Scientist: The surface this nanobody covers is a mostly helical patch, with a short loop, on the quinol monooxygenase YgiN from the Rhizobium/Agrobacterium group.

The target sequence is MIGMMVELRVAPGSTDAFERAFAVQAAAVRANEPRTLLYELFKSRTVADCYTLIEIYEDEAALSAHRTSSHMVTNRPLTEPFLAAPPVMQHIRDVADHGAHVAASRCQRRLHPLGTGRRRTSVWDLHEDNVNPCYCFRQAS

The starting nanobody is QVQLVETGGGLVQPGGSLRLSCTASGFTLRNHFMTWYRQAPGKQRELVAVITSVGDLTNYTDSVRGRFTISRDNTKNMVYLQMNSLKPEDTAVYYCNVYKSDSWGQGTQVTVSS

What lies on that patch?

Colleague: Numbering sequentially along each chain, the target offers loop residues Gly13 and Ser14, a helical stretch including Asp16, Ala17 and Arg20, and another with Thr74, Pro77, Leu78, Glu80, Pro81 and Phe82. All structures and binding effects here are computed, not measured.

Scientist: The first candidate changes the binder's Thr28 to Asn and Phe33 to Asn, both in CDR1. What happens?

Colleague: Predicted affinity rises sharply, and this becomes the parent. Phe33 lay against the target's Thr74 and Pro77, while Asn33 touches only Pro77. Position 28 makes no lasting contact either way. A smaller side chain may fit better beside the proline, but the two effects can't be separated.

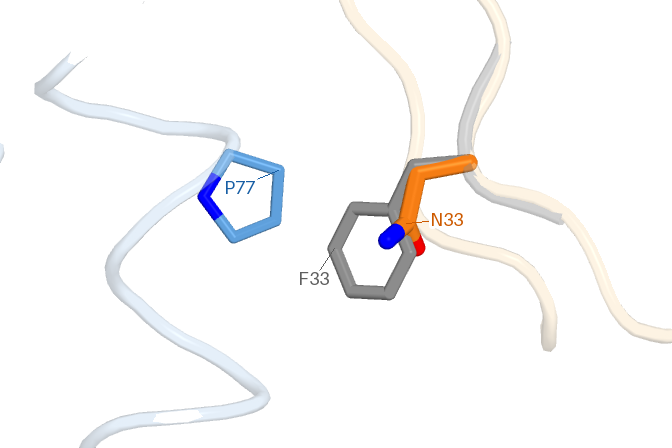
Phe33 to Asn near Pro77, with the old binder laid onto the new pose, the old side chain gray, the new orange and target residues blue. Dashes in these pictures mark polar contacts in a single prediction; a bond that most other predictions lack is treated as absent in the text.

Scientist: What about Asn33 to Asp, with Tyr99 to Leu in CDR3?

Colleague: The pair is predicted to be neutral, so the parent stays. Asp33 still meets the target's Pro77. Leu99 keeps the tyrosine's packing on Pro77 and Pro81 but cannot hydrogen-bond to Glu80, which suggests that bond is dispensable here.

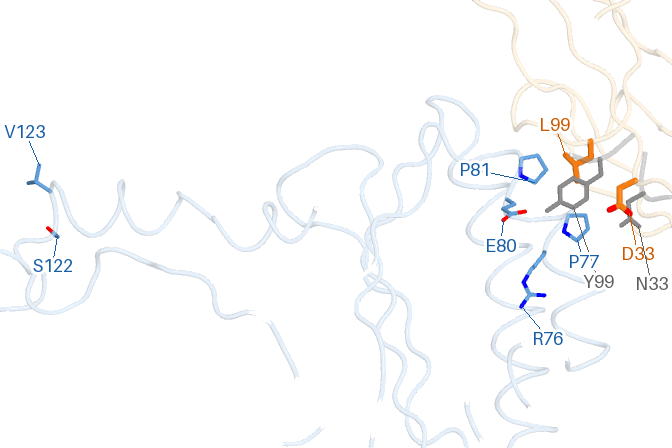
Tyr99 to Leu and Asn33 to Asp, with target Pro77, Glu80 and Pro81.

Scientist: And Asn59 to Phe in CDR2, plus Asp102 to Gln in CDR3?

Colleague: That ranks far lower, with no reliable binding pose. Asn59 hydrogen-bonds to the backbone of the target's Ala17 and Leu78, bridging both helical stretches, and rests on Phe82. Phenylalanine cannot make those bonds, a likely cause since Asp102 has no stable contact.

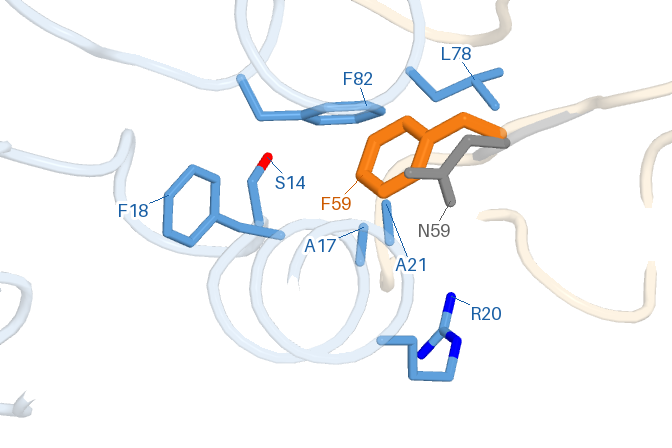
Asn59 to Phe, laid onto the parent's pose, with target Ala17, Leu78 and Phe82.

Scientist: How does Asn33 to Ile fare with Leu57 to Tyr in CDR2?

Colleague: It is expected to be a much weaker binder. Ile33 still touches the target's Pro77, and Tyr57 keeps leucine's contact with Leu78 while also reaching Thr74. The contacts don't explain the loss.

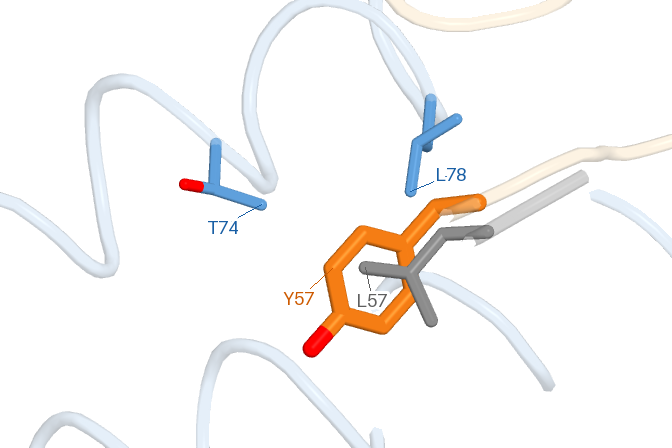
Leu57 to Tyr, with target Thr74 and Leu78.

Scientist: Suppose Asn59 goes to Arg, and Ser101 to Arg in CDR3.

Colleague: Predicted affinity falls steeply. Arg59 lies against the target's Leu78 and Phe82 without asparagine's backbone bonds, and position 101 stays out of steady contact. The pose shifts, and the binder's framework Asp62 loses its hydrogen bonds to Gly13 and Thr15. Asparagine's short amide may help hold the whole interface in register.

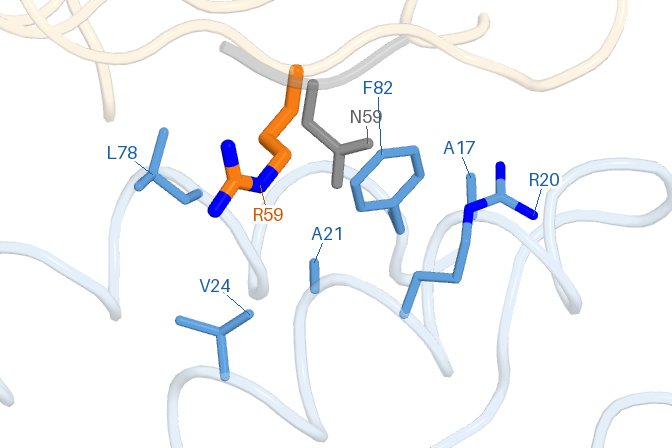
Asn59 to Arg, with target Ala17, Leu78 and Phe82.

Scientist: What of Val98 to Ile and Lys100 to Ile, in CDR3?

Colleague: Together they are predicted to be deleterious. Lys100 forms a salt bridge with the target's Glu80, whereas uncharged Ile100 finds no lasting partner. Neither residue at 98 engages the target, so the lost charge pair is the likelier reason.

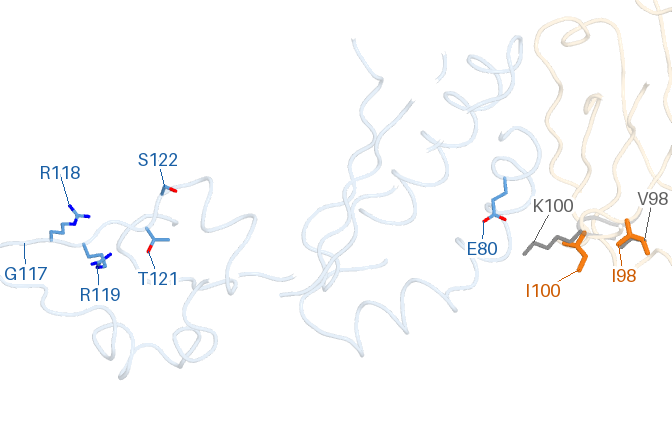
Lys100 to Ile and Val98 to Ile, with target Glu80, Arg118 and Arg119.

Scientist: Then Leu29 to Ile in CDR1, with Gly55 to Asn in CDR2?

Colleague: This ranks higher and becomes the parent, retaining Asn28 and Asn33. Neither position touches the target steadily, before or after. The binder's Val50 even loses contact with Leu78, and Tyr99 with Pro77. An effect on loop shape is possible, but the contacts don't account for the gain.

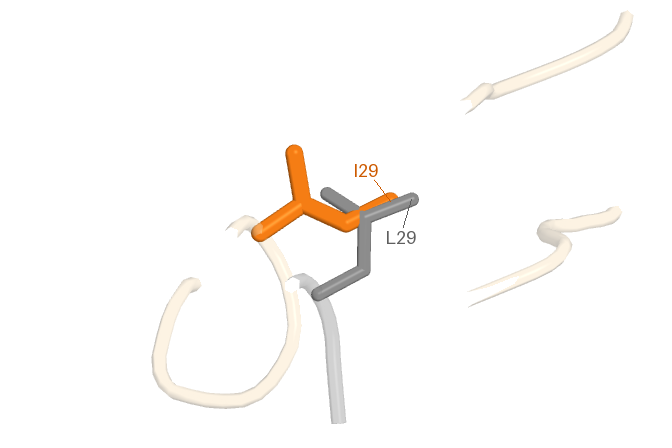
Leu29 to Ile, with no target residue close enough to draw.

Scientist: What do Asn33 to Trp and, in CDR2, Val50 to Met do?

Colleague: They are predicted to be strongly deleterious, and no convincing complex emerges. In the parent, Asn33 sits on the target's Pro77 and Val50 on Phe82. Both replacements are larger, so crowding is plausible.

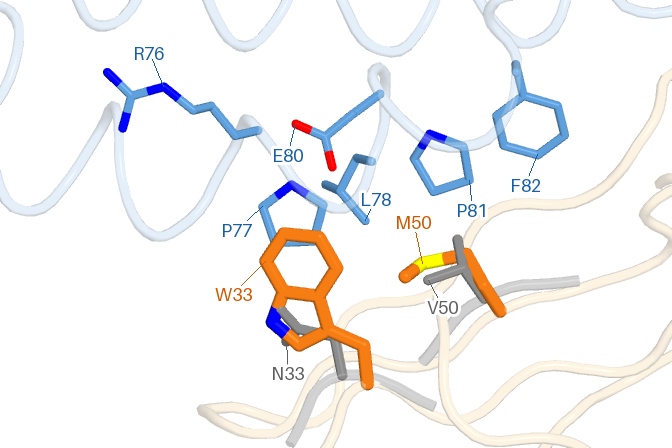
Val50 to Met and Asn33 to Trp, with target Pro77, Leu78 and Phe82.

Scientist: And Tyr99 to Phe with Lys100 to Ile?

Colleague: Predicted affinity falls a long way, leaving the pose uncertain. The pair removes both the hydroxyl and the positive charge that engage the target's Glu80. Leu99 was tolerated in a candidate that kept Lys100, so losing the lysine, or both partners together, probably matters more than the hydroxyl alone.

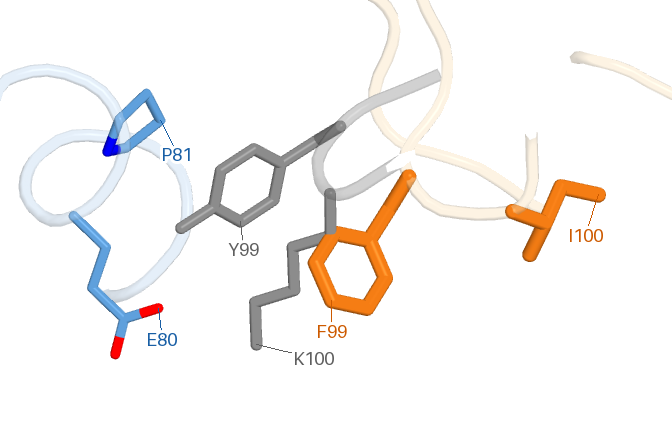
Tyr99 to Phe and Lys100 to Ile, laid onto the parent's pose, with target Glu80 and Pro81.

Scientist: How about Asn33 to Tyr, and Thr52 to Asn in CDR2?

Colleague: The candidate ranks far below the parent. Tyr33 keeps the contact with the target's Pro77. Thr52 rested on Pro77 and Leu78; Asn52 gives up Leu78 and hydrogen-bonds to the Thr74 backbone. The binder's Val50 and Asn59 gain packing on Leu78, but the Lys100 salt bridge breaks, which may outweigh those additions.

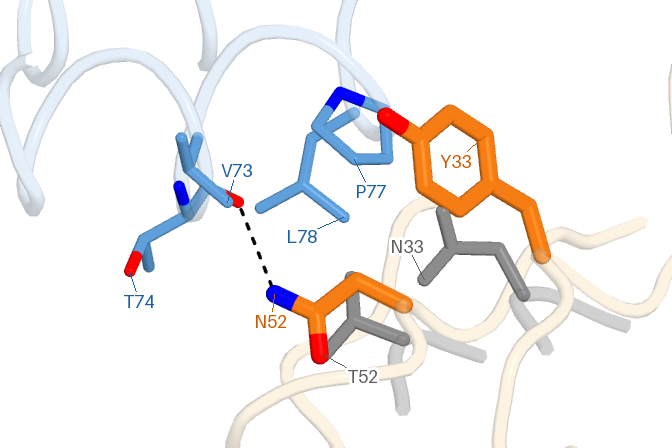
Thr52 to Asn and Asn33 to Tyr, with target Thr74, Pro77 and Leu78.

Scientist: What comes of Asn33 to Thr with Val50 to Arg?

Colleague: A much weaker binder is expected, with no dependable pose. Arginine puts a long, charged side chain where valine met the target's nonpolar Phe82, probably a poor match. Threonine replacing Asn33 beside Pro77 may also contribute.

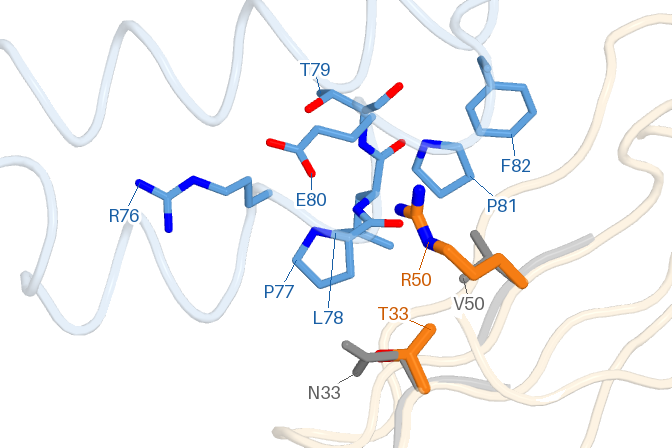
Val50 to Arg and Asn33 to Thr, laid onto the parent's pose, with target Pro77, Leu78 and Phe82.

Scientist: Take Val54 to Met and Thr58 to Leu, both in CDR2.

Colleague: Predicted affinity falls markedly, and the complex cannot be placed with confidence. Val54 only grazes the target's Thr74, and Thr58 its Leu78, so such slight contacts explain little. Both original residues branch near the backbone and might support the loop's shape.

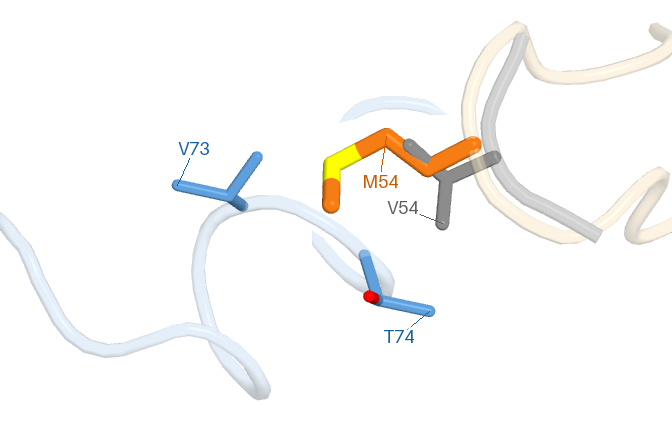
Val54 to Met, laid onto the parent's pose, with target Val73 and Thr74.

Scientist: And Leu57 to Phe with Thr58 to Trp?

Colleague: That ranks much lower and lacks a trustworthy pose. Leu57 makes an aliphatic contact with the target's Leu78, which Thr58 just brushes. Two aromatic rings may be too bulky there, consistent with the earlier Tyr57 candidate.

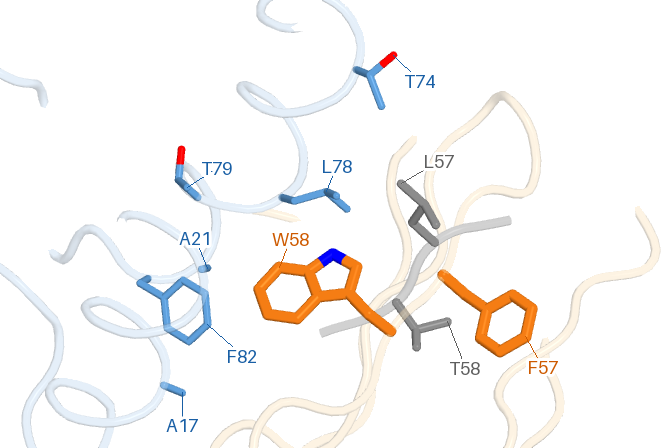
Leu57 to Phe and Thr58 to Trp, with target Thr74, Leu78 and Phe82.

Scientist: What about Thr52 to Ile with Lys100 to Leu?

Colleague: The combination is predicted to be highly deleterious. Ile52 preserves the packing on the target's Pro77 and Leu78, but Leu100 loses the Glu80 salt bridge. The binder's Val50 trades Phe82 for Leu78, and Tyr99 trades packing on Glu80 for Pro77. Nonpolar contacts apparently don't replace the charge pair.

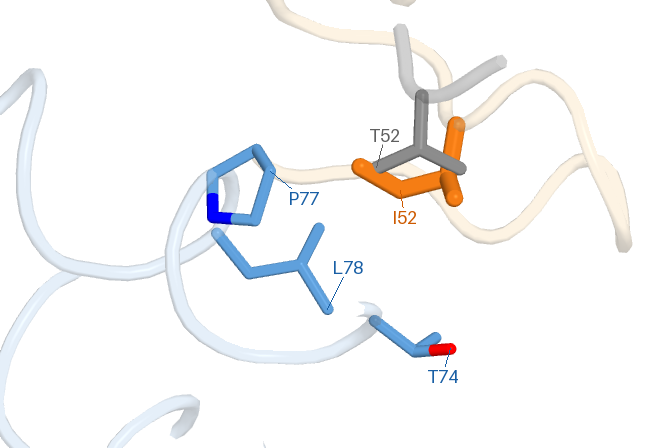
Thr52 to Ile, with target Thr74, Pro77 and Leu78.

Scientist: And Thr52 to Val with Tyr99 to Arg?

Colleague: It is expected to be a weaker binder. Val52 keeps threonine's contacts, and the binder's Val54 settles against the target's Thr74. But Arg99 holds neither Glu80 nor Pro81 as tyrosine did, and the Lys100 salt bridge goes too. Extra positive charge near an acid doesn't guarantee a pairing.

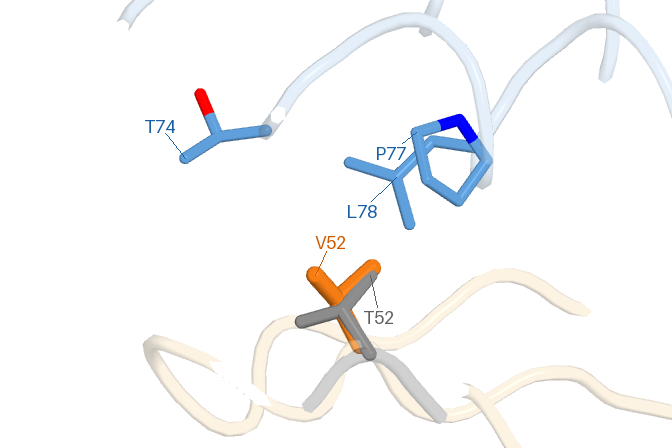
Thr52 to Val, with target Thr74, Pro77 and Leu78.

Scientist: What happens with Thr52 to Asn and Asn59 to Tyr?

Colleague: Predicted affinity falls heavily, and no credible pose remains. The pair replaces the threonine resting on the target's Pro77 and Leu78 and the amide bonded to the Ala17 and Leu78 backbone. Both positions also changed in earlier losing candidates, so either could be responsible.

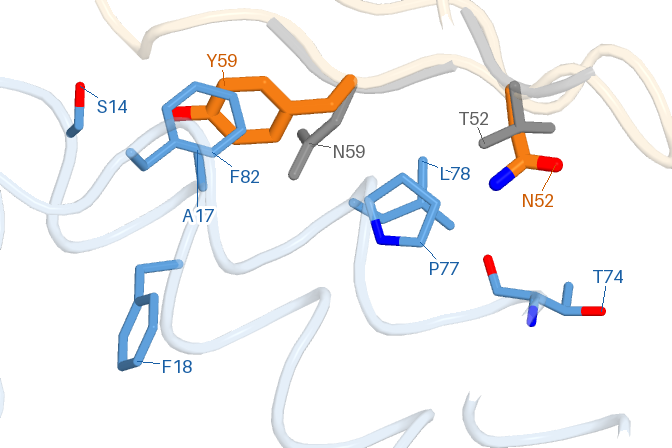
Asn59 to Tyr and Thr52 to Asn, laid onto the parent's pose, with target Ala17, Pro77, Leu78 and Phe82.

Scientist: Which design comes out best overall?

Colleague: The one carrying Thr28 to Asn, Leu29 to Ile, Phe33 to Asn and Gly55 to Asn. It ranks far higher than the start, with a confidently predicted interface.

Its sequence is QVQLVETGGGLVQPGGSLRLSCTASGFNIRNHNMTWYRQAPGKQRELVAVITSVNDLTNYTDSVRGRFTISRDNTKNMVYLQMNSLKPEDTAVYYCNVYKSDSWGQGTQVTVSS

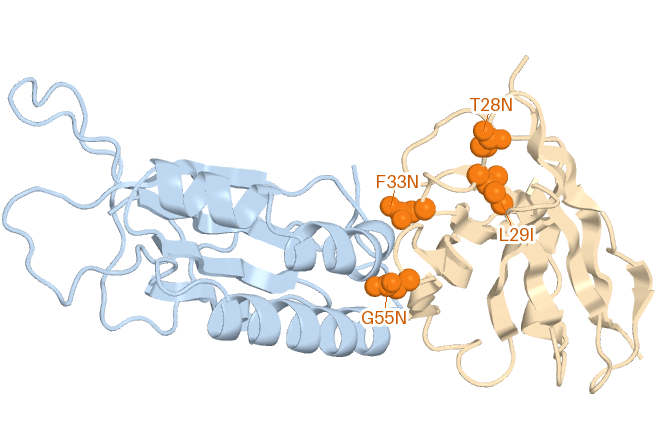
The final complex, with the target pale blue, the binder pale orange and side chains that differ from the start as orange spheres.

Scientist: So what does this target want from a binder?

Colleague: The predictions favor modestly sized side chains over its nonpolar patch: binder Asn33, or perhaps Asp, on Pro77; Val50 on Phe82; Thr52 on Pro77 and Leu78; and Leu57 on Leu78. They favor Asn59 bonding to the target backbone, Lys100 pairing with Glu80, and Tyr99, or possibly Leu, against Pro81.

The binder's framework also contributes, though it is never varied. Leu47 covers Pro81 and Phe82, Thr61 and Asp62 hydrogen-bond along the target's Gly13 to Ala17, and Arg65 rests on Arg20 despite their like charges.

Substitutions always come in pairs, so single-position preferences remain inferences. Still, the predictions argue against aromatics at binder positions 33, 57 and 59, long side chains at 50, larger ones at 58, arginine at 59 or 99, and anything that costs the salt bridge to Glu80.